# Nanobody CDR3 swaps against a mycothiol-dependent maleylpyruvate isomerase domain protein

The target was a mycothiol-dependent maleylpyruvate isomerase metal-binding domain-containing protein.

Target sequence: MSSLARAERARLSGLLSAAGPDRPTLCAGWLTRDLVAHLVVREGRPDAAAGIRIRLLAGWTRRVQDRTAQRPYDRLVKSFRSGPPALSPFNLPGVDEAANLLEYFVHAEDVRRAVPFEPEPVAPELAETLWRRVPMAARFGETRPPVSLRLVRPDDREVTVRRHDRPVVTVTGEPGELVLFLFGRGAKAAVTVQGEPAAVAELAEVLPLPED

Starting nanobody, numbered sequentially like the target: QVQLVESGGGSVQAGGSLRLSCAASGSTSSIYAMGWFRQAPGKEREGVAALNTRSGSTYYADSVKGRFTVSLDNAKNTVYLQMNSLKPEDTALYYCAALDIDISYLLDEYAYQYWGQGTQVTVSA

Predicted starting complex, target first:
Amino acid sequence: MSSLARAERARLSGLLSAAGPDRPTLCAGWLTRDLVAHLVVREGRPDAAAGIRIRLLAGWTRRVQDRTAQRPYDRLVKSFRSGPPALSPFNLPGVDEAANLLEYFVHAEDVRRAVPFEPEPVAPELAETLWRRVPMAARFGETRPPVSLRLVRPDDREVTVRRHDRPVVTVTGEPGELVLFLFGRGAKAAVTVQGEPAAVAELAEVLPLPED
Amino acid sequence: QVQLVESGGGSVQAGGSLRLSCAASGSTSSIYAMGWFRQAPGKEREGVAALNTRSGSTYYADSVKGRFTVSLDNAKNTVYLQMNSLKPEDTALYYCAALDIDISYLLDEYAYQYWGQGTQVTVSA
């Protein structure tokens, strides 16, 4: 298991602990207690975790998460900090890193950026790992962007996700900011977006753009 | 729902050649690229060669340029890796992978969704 995923779990746990149960997050309708309940359920309740992706099970997932959120907050944070249960699919080598690193990174920023926040540098090892996950992040969107995306980092390395015969919109930012944009947190992401106005407007229908 | 089956691995002396095959089956219409990756003992898995199945464009790691050739037989949904002038440092477990999005960089293992079980290539000095 990668030390990066463990470090991000610890960072998210610390942010949740410091924030307390009733702080807003960037996840609409979720306070910090709802977010930690989601994390605990995701890792410890496979029956409820399935409803994150399966509509017929979403009511069950919400019910389990709502009940979990009623537990004492400090115990929920401690449970999450301790790591996935031994039999959880999230304890498999490689699976834990691939599924969890992006999840923990994005949710840590959901806590931080819901209130005024200071820029926080991303360590080079994490930045490179997040960069290598940009293609995976581009696939996680429920609606694939209706335009081609050219994703550019400050050192001019880039990845283009092509949509056949569609105009290109360029999104420039640090790897972590690009990941946040691709996961729908673009309103609070430090990225710049350039392209034909109609193409940018189409993109904005599915991925929030930075607020200026 | 793509299955990948590799074949053609084996042992060869340095300077020799091998040809790996990877047959794709299932929902193959979703595939935009197929690639070869390798992992030597004690090392991270690395991209070797890849091909965009729509444009035919090919991509190679610097360490194999001029020696390895990737090609596609569309009729059989099969990608090949012709490996010539093999060196002991080419010894590795070789994996076939398939990619279901159209991206500009095809040697990144984390872009690939479907993977074969791997076939061993051993190059003796």

All structures and binding effects described here were predicted by computation, and none was measured.

## CDR3 at the target's P135 helix and T160 strand

I103L in the binder, compared with the starting design, produced tighter predicted binding. Both isoleucine and leucine packed against target P135 and V161 and made a backbone hydrogen bond to target R162. Leucine may have fitted this nonpolar patch better in this setting, but the unchanged contacts did not explain the gain. The design became the parent, the best so far and the basis for further swaps.

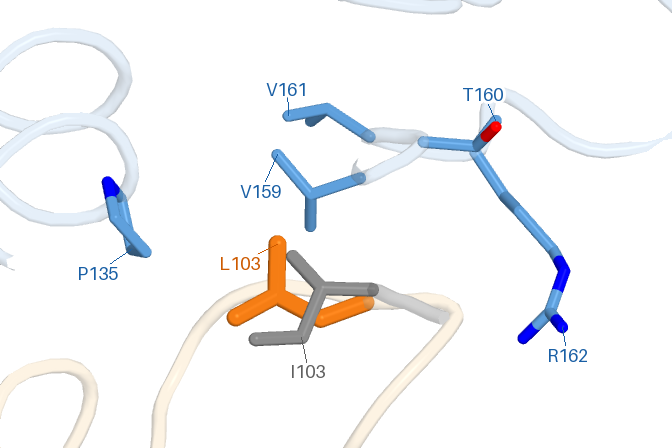
Binder swap I103L beside target P135, V161 and R162, with the old side chain in gray, the new one in orange and target residues in blue. Throughout, dashed lines are the polar contacts of just the one model drawn; the text follows the consensus of the predictions, so the two can differ.

The L99I, I101T and Y110F form of the binder was predicted to grip the target far less tightly. In the parent, binder L99 grazed target R139, binder I101 rested on target P135, and binder Y110 lay against target R132 and R133. The variant could not be placed reliably. Added polarity at 101 or loss of the hydroxyl at 110 could have mattered, but no swap was isolated, and the parent was kept.

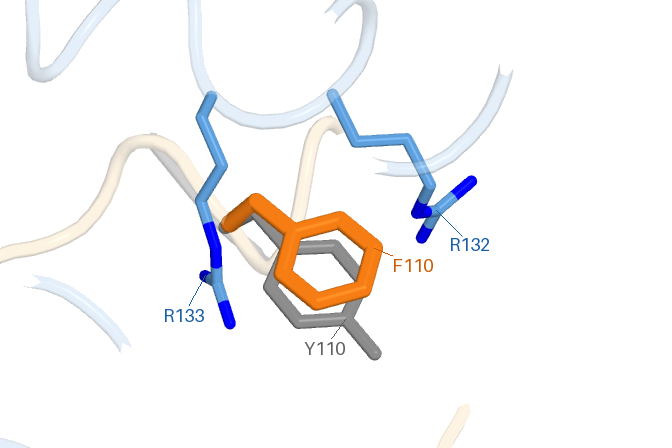
Binder swap Y110F, laid onto the parent's pose, beside target R132 and R133.

With S104D swapped in, the nanobody ended up a weaker predicted binder. Binder S104 had packed against target T160 and hydrogen-bonded to its backbone through both main chain and side chain. The variant had no dependable pose, so its contacts could not show why aspartate was unfavorable in this parent. The swap was set aside.

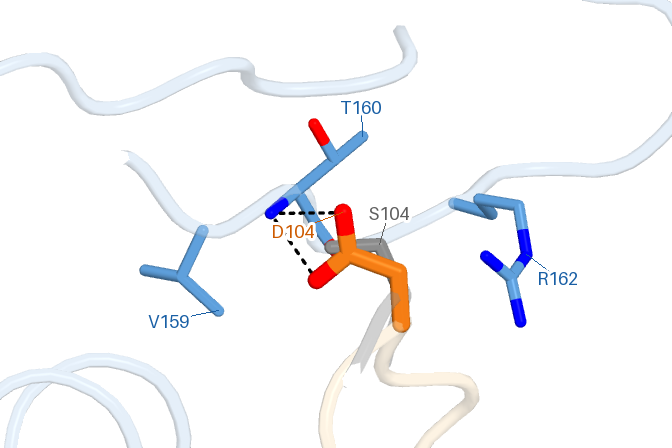
Binder swap S104D beside target V159, T160 and R162.

The D108N swap raised predicted affinity by a large margin. Binder D108 had formed a salt bridge with target R132, whereas N108 hydrogen-bonded to that residue's backbone. A salt bridge between binder D100 and target R139 also disappeared. An amide can donate a hydrogen bond to a backbone carbonyl, which a charged carboxylate cannot, and this may have anchored the loop better than pairing with a flexible arginine side chain. D108N joined I103L in the parent.

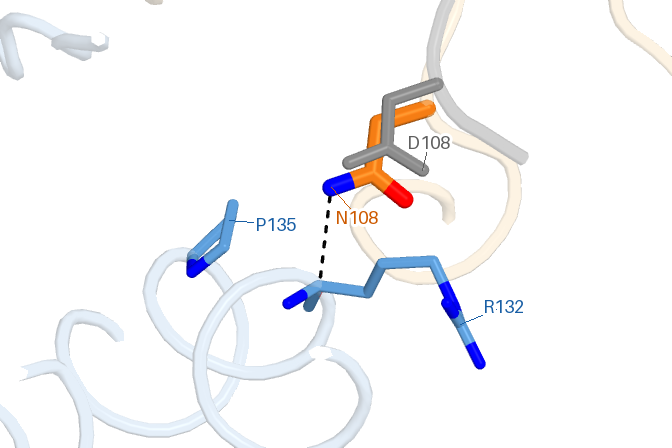
Binder swap D108N beside target R132 and P135.

L103E in the binder, compared with this parent, produced much looser predicted binding. The leucine had sat against target P135 and V161, with its backbone bonded to target R162, and no reliable pose emerged for glutamate. A charge on this nonpolar patch probably carried a heavy cost for shedding water. Leucine stayed.

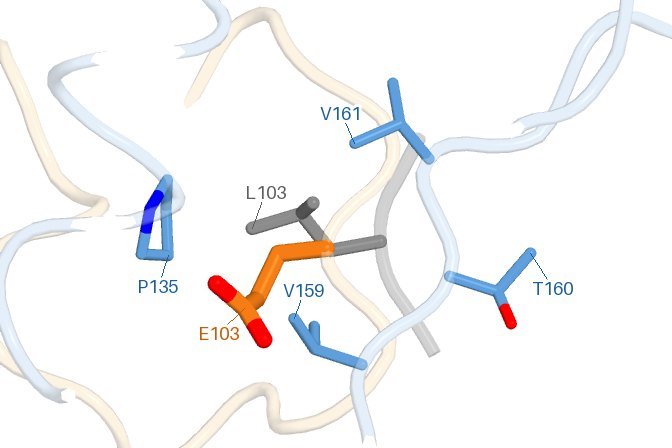
Binder swap L103E, laid onto the parent's pose, beside target P135, V159, T160 and V161.

## The face along target R132 to R139

The A111D form of the binder was modelled as gripping the target far less tightly. Aspartate kept alanine's packing against target P135, but the bond from its backbone to target R139 was lost. The salt bridge between binder D100 and target R139 returned without making up the difference. Despite the nearby arginine, the spot beside the proline appeared poorly suited to a carboxylate, and the swap was dropped.

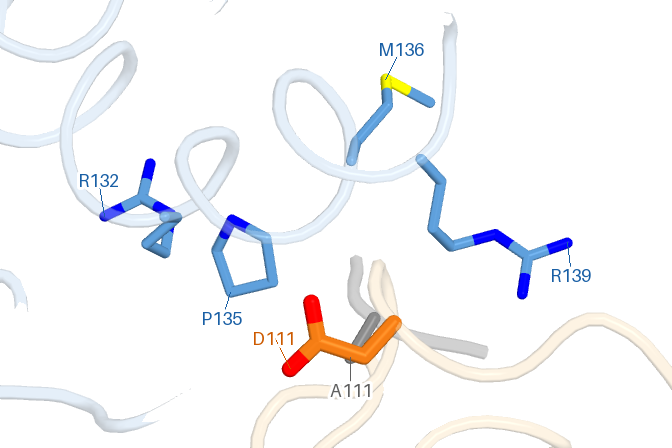
Binder swap A111D beside target R132, P135, M136 and R139.

Swapping in N108S left a much weaker predicted binder. The asparagine's hydrogen bond to the backbone of target R132 was gone, and serine only brushed target R132 and P135. Binder Y110 gained a hydrogen bond to target R133, which did not compensate. Serine can donate a hydrogen bond but is shorter, so the aspartate and serine results together suggested that this position needed both a donor and enough reach. N108 was retained.

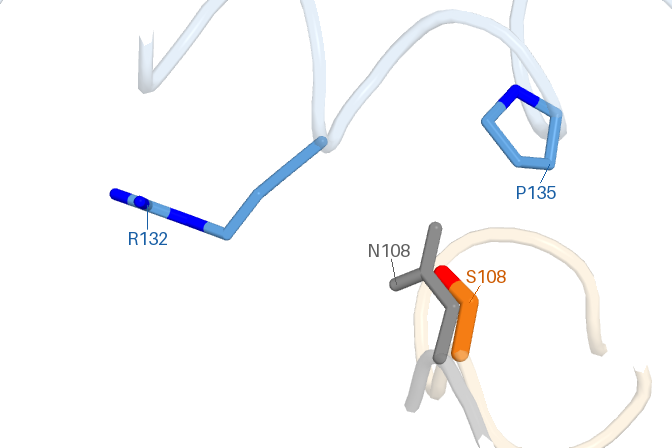
Binder swap N108S beside target R132 and P135.

## The V159 to R162 edge and the neighboring helix

Together, I101W, S104Y and Y105V lowered predicted affinity sharply. In the parent, binder I101 made only glancing contact with target P135, R139 and R144, as did binder Y105 with target V159, while binder S104 was hydrogen-bonded to target T160. The variant gave no trustworthy pose. Added bulk at 101 and 104 could not be separated from loss of the ring at 105, and none of the swaps was kept.

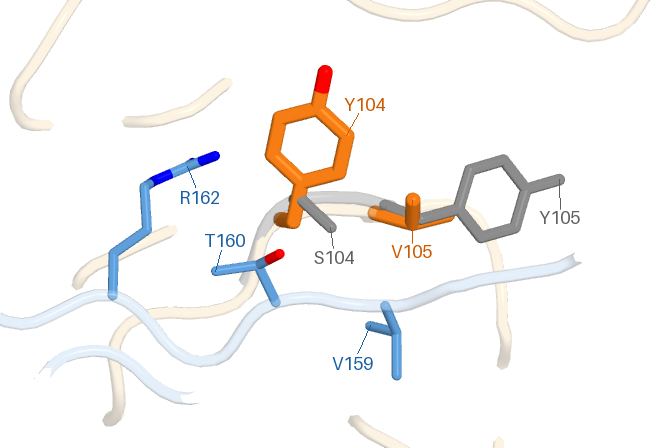
Binder swaps S104Y and Y105V, laid onto the parent's pose, beside target V159, T160 and R162.

S104Y alone, compared with the same parent, produced far looser computed binding. Serine's packing and hydrogen bonds at target T160 gave way to a complex that could not be modelled with confidence. A large ring may be hard to accommodate where the two backbones run so close. This swap was enough to cause a large loss, though that did not show that its earlier companions were harmless. The parent was unchanged.

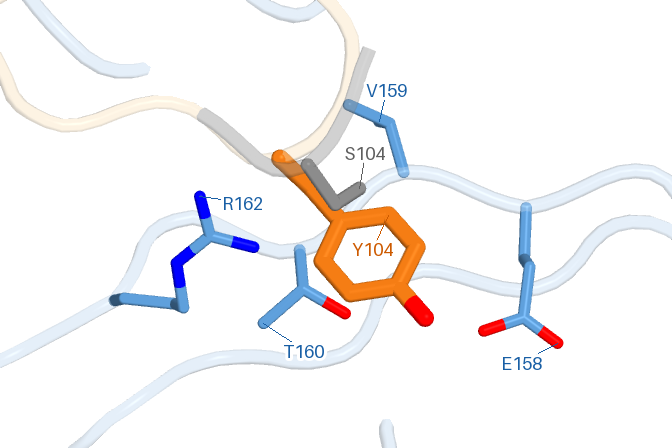
Binder swap S104Y, laid onto the parent's pose, beside target E158, V159, T160 and R162.

The A111S form of the binder was predicted to grip the target more tightly. Like alanine, serine lay against target P135 and made a backbone hydrogen bond to target R139. The differences appeared elsewhere. Binder L103 shifted its packing from target V161 to V159 and lost its backbone bond to target R162, while binder Y105 settled against target P135 and V159. A small, neutral side chain thus seemed to suit position 111, and the gain may have come from reseating the loop. A111S joined I103L and D108N in the parent.

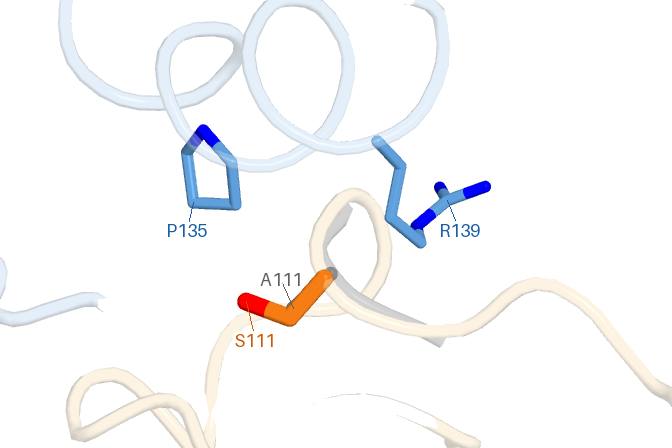
Binder swap A111S beside target P135 and R139.

With D102P swapped in, the nanobody ended up a far weaker predicted binder. Binder D102 had engaged target R162 through a salt bridge, packing and a hydrogen bond between their backbones. The proline variant could not be positioned reliably. Proline lacks both the charge and the backbone NH, and it restricts loop shape, so any of these could have contributed. Aspartate was kept.

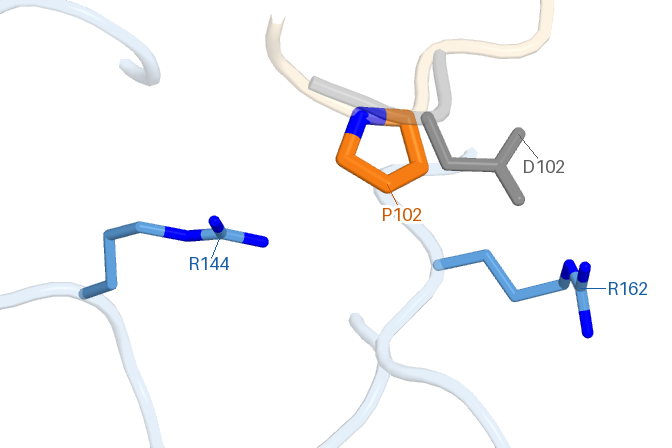
Binder swap D102P, laid onto the parent's pose, beside target R144 and R162.

The combination of L99S, L103I and S104D raised predicted affinity. Binder L99 had grazed target R139, whereas S99 made no consistent target contact. Isoleucine at 103 kept leucine's packing against target P135 and V159 and added V161. Aspartate at 104 preserved the packing and hydrogen bonding at target T160 and also reached target V159. Elsewhere, binder D100 regained its salt bridge with target R139, binder Y110 and S111 lost their backbone bonds to that arginine, and binder N108 stopped packing against target R132.

No single swap could be credited. S104D alone had been unfavorable in an earlier parent, and leucine had earlier outperformed isoleucine at 103, so the effects at these positions probably depended on the rest of the loop. All three swaps were carried into the new parent.

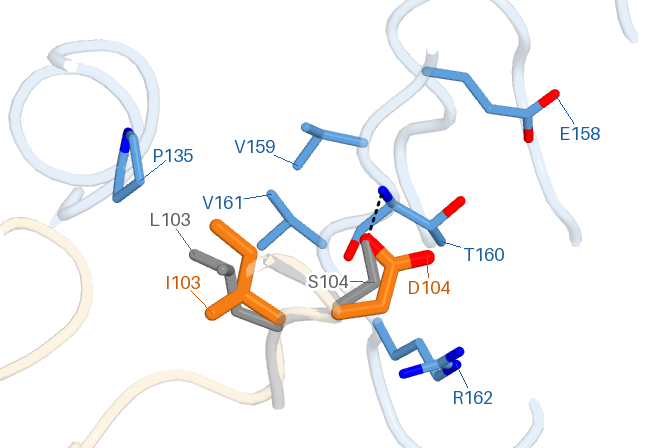
Binder swaps L103I and S104D beside target P135 and the stretch from E158 to R162.

## The contact with target R162

D102P in the binder, compared with the new parent, produced much looser predicted binding. Binder D102 had still held target R162 by charge pairing, packing and a main-chain hydrogen bond, and proline again left no dependable pose. The repeated loss suggested that the changes around it had not relaxed the demands on this position. The swap was discarded.

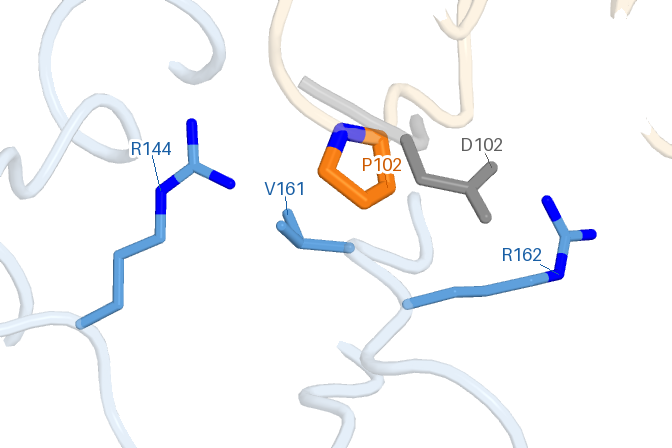
Binder swap D102P, laid onto the parent's pose, beside target R144, V161 and R162.

The D100E, D102P and D104L form of the binder was expected to grip the target far less tightly. In the parent, binder D100 and D102 formed salt bridges with target R139 and R162, respectively, and binder D104 lay along target V159 and T160, bonded to the latter's backbone. The variant's placement was uncertain. D102P alone had already caused a large loss, so little could be learned about the other two swaps. The parent was retained.

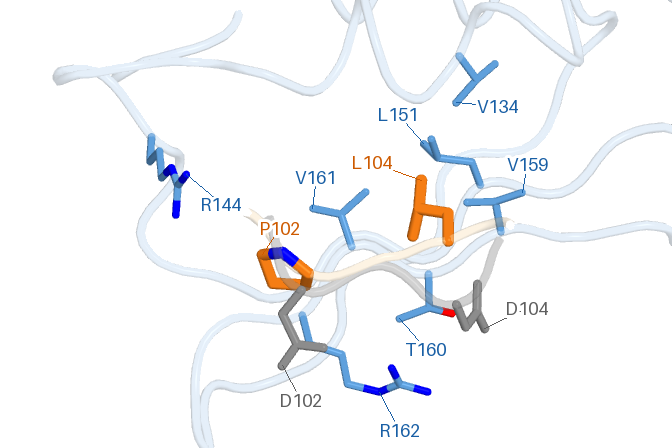
Binder swaps D104L and D102P, laid onto the parent's pose, beside target R144 and the stretch from V159 to R162.

Swapping in D102Y left a much weaker predicted binder. The aspartate's salt bridge, packing and backbone bond with target R162 could not be compared with new contacts, because no reliable pose was found. Tyrosine keeps the backbone NH that proline lacks, so that group alone was not sufficient. The negative charge of aspartate, its compact size or both probably mattered, and D102 stayed.

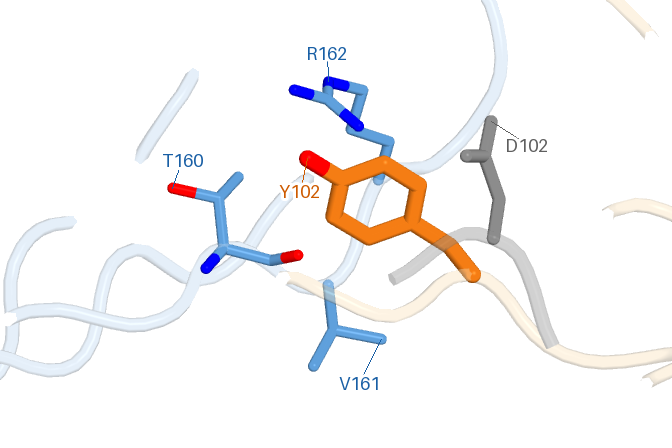
Binder swap D102Y, laid onto the parent's pose, beside target T160, V161 and R162.

## The whole interface

The best design was the one produced by the L99S, L103I and S104D combination. It differed from the start by L99S, S104D, D108N and A111S, with position 103 back at isoleucine. Its predicted binding was far stronger than that of the starting design, and its interface was modelled with confidence.

Final sequence: QVQLVESGGGSVQAGGSLRLSCAASGSTSSIYAMGWFRQAPGKEREGVAALNTRSGSTYYADSVKGRFTVSLDNAKNTVYLQMNSLKPEDTALYYCAASDIDIDYLLNEYSYQYWGQGTQVTVSA

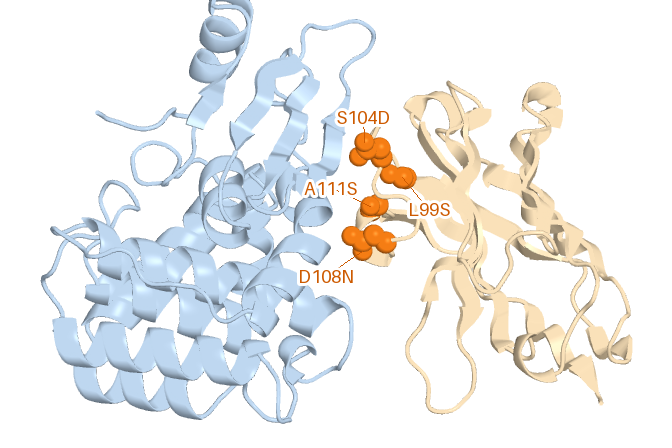
The final complex, with the target in pale blue, the binder in pale orange and the side chains that differ from the start as orange spheres.

The predictions favored a CDR3 that paired with the target backbone at T160 and R162 while covering the helix around target P135. The clearest preferences in the binder were aspartate at 102, facing target R162, and asparagine at 108, reaching the backbone of target R132. Binder position 103 favored leucine or isoleucine against target P135, V159 and V161. Position 104 favored a short polar residue beside target T160, with aspartate appearing in an improved design only alongside other swaps. Position 111 favored a small, neutral residue against target P135, serine more than alanine.

Other contacts supported the final model but were not tested by single swaps. Binder D100 formed a salt bridge with target R139, binder I101 rested on target P135 and R139, and binder Q113 also lay against that arginine. Binder Y105 covered target W131, R132, P135 and V159, and binder Y110 covered target A98, R132, R133 and M136.

The predictions disfavored proline or tyrosine at binder position 102, tyrosine at 104 and serine at 108. They also disfavored the acidic residues tried at 103, 108 and 111, so even on this arginine-rich surface, negative charge was favored only at particular positions.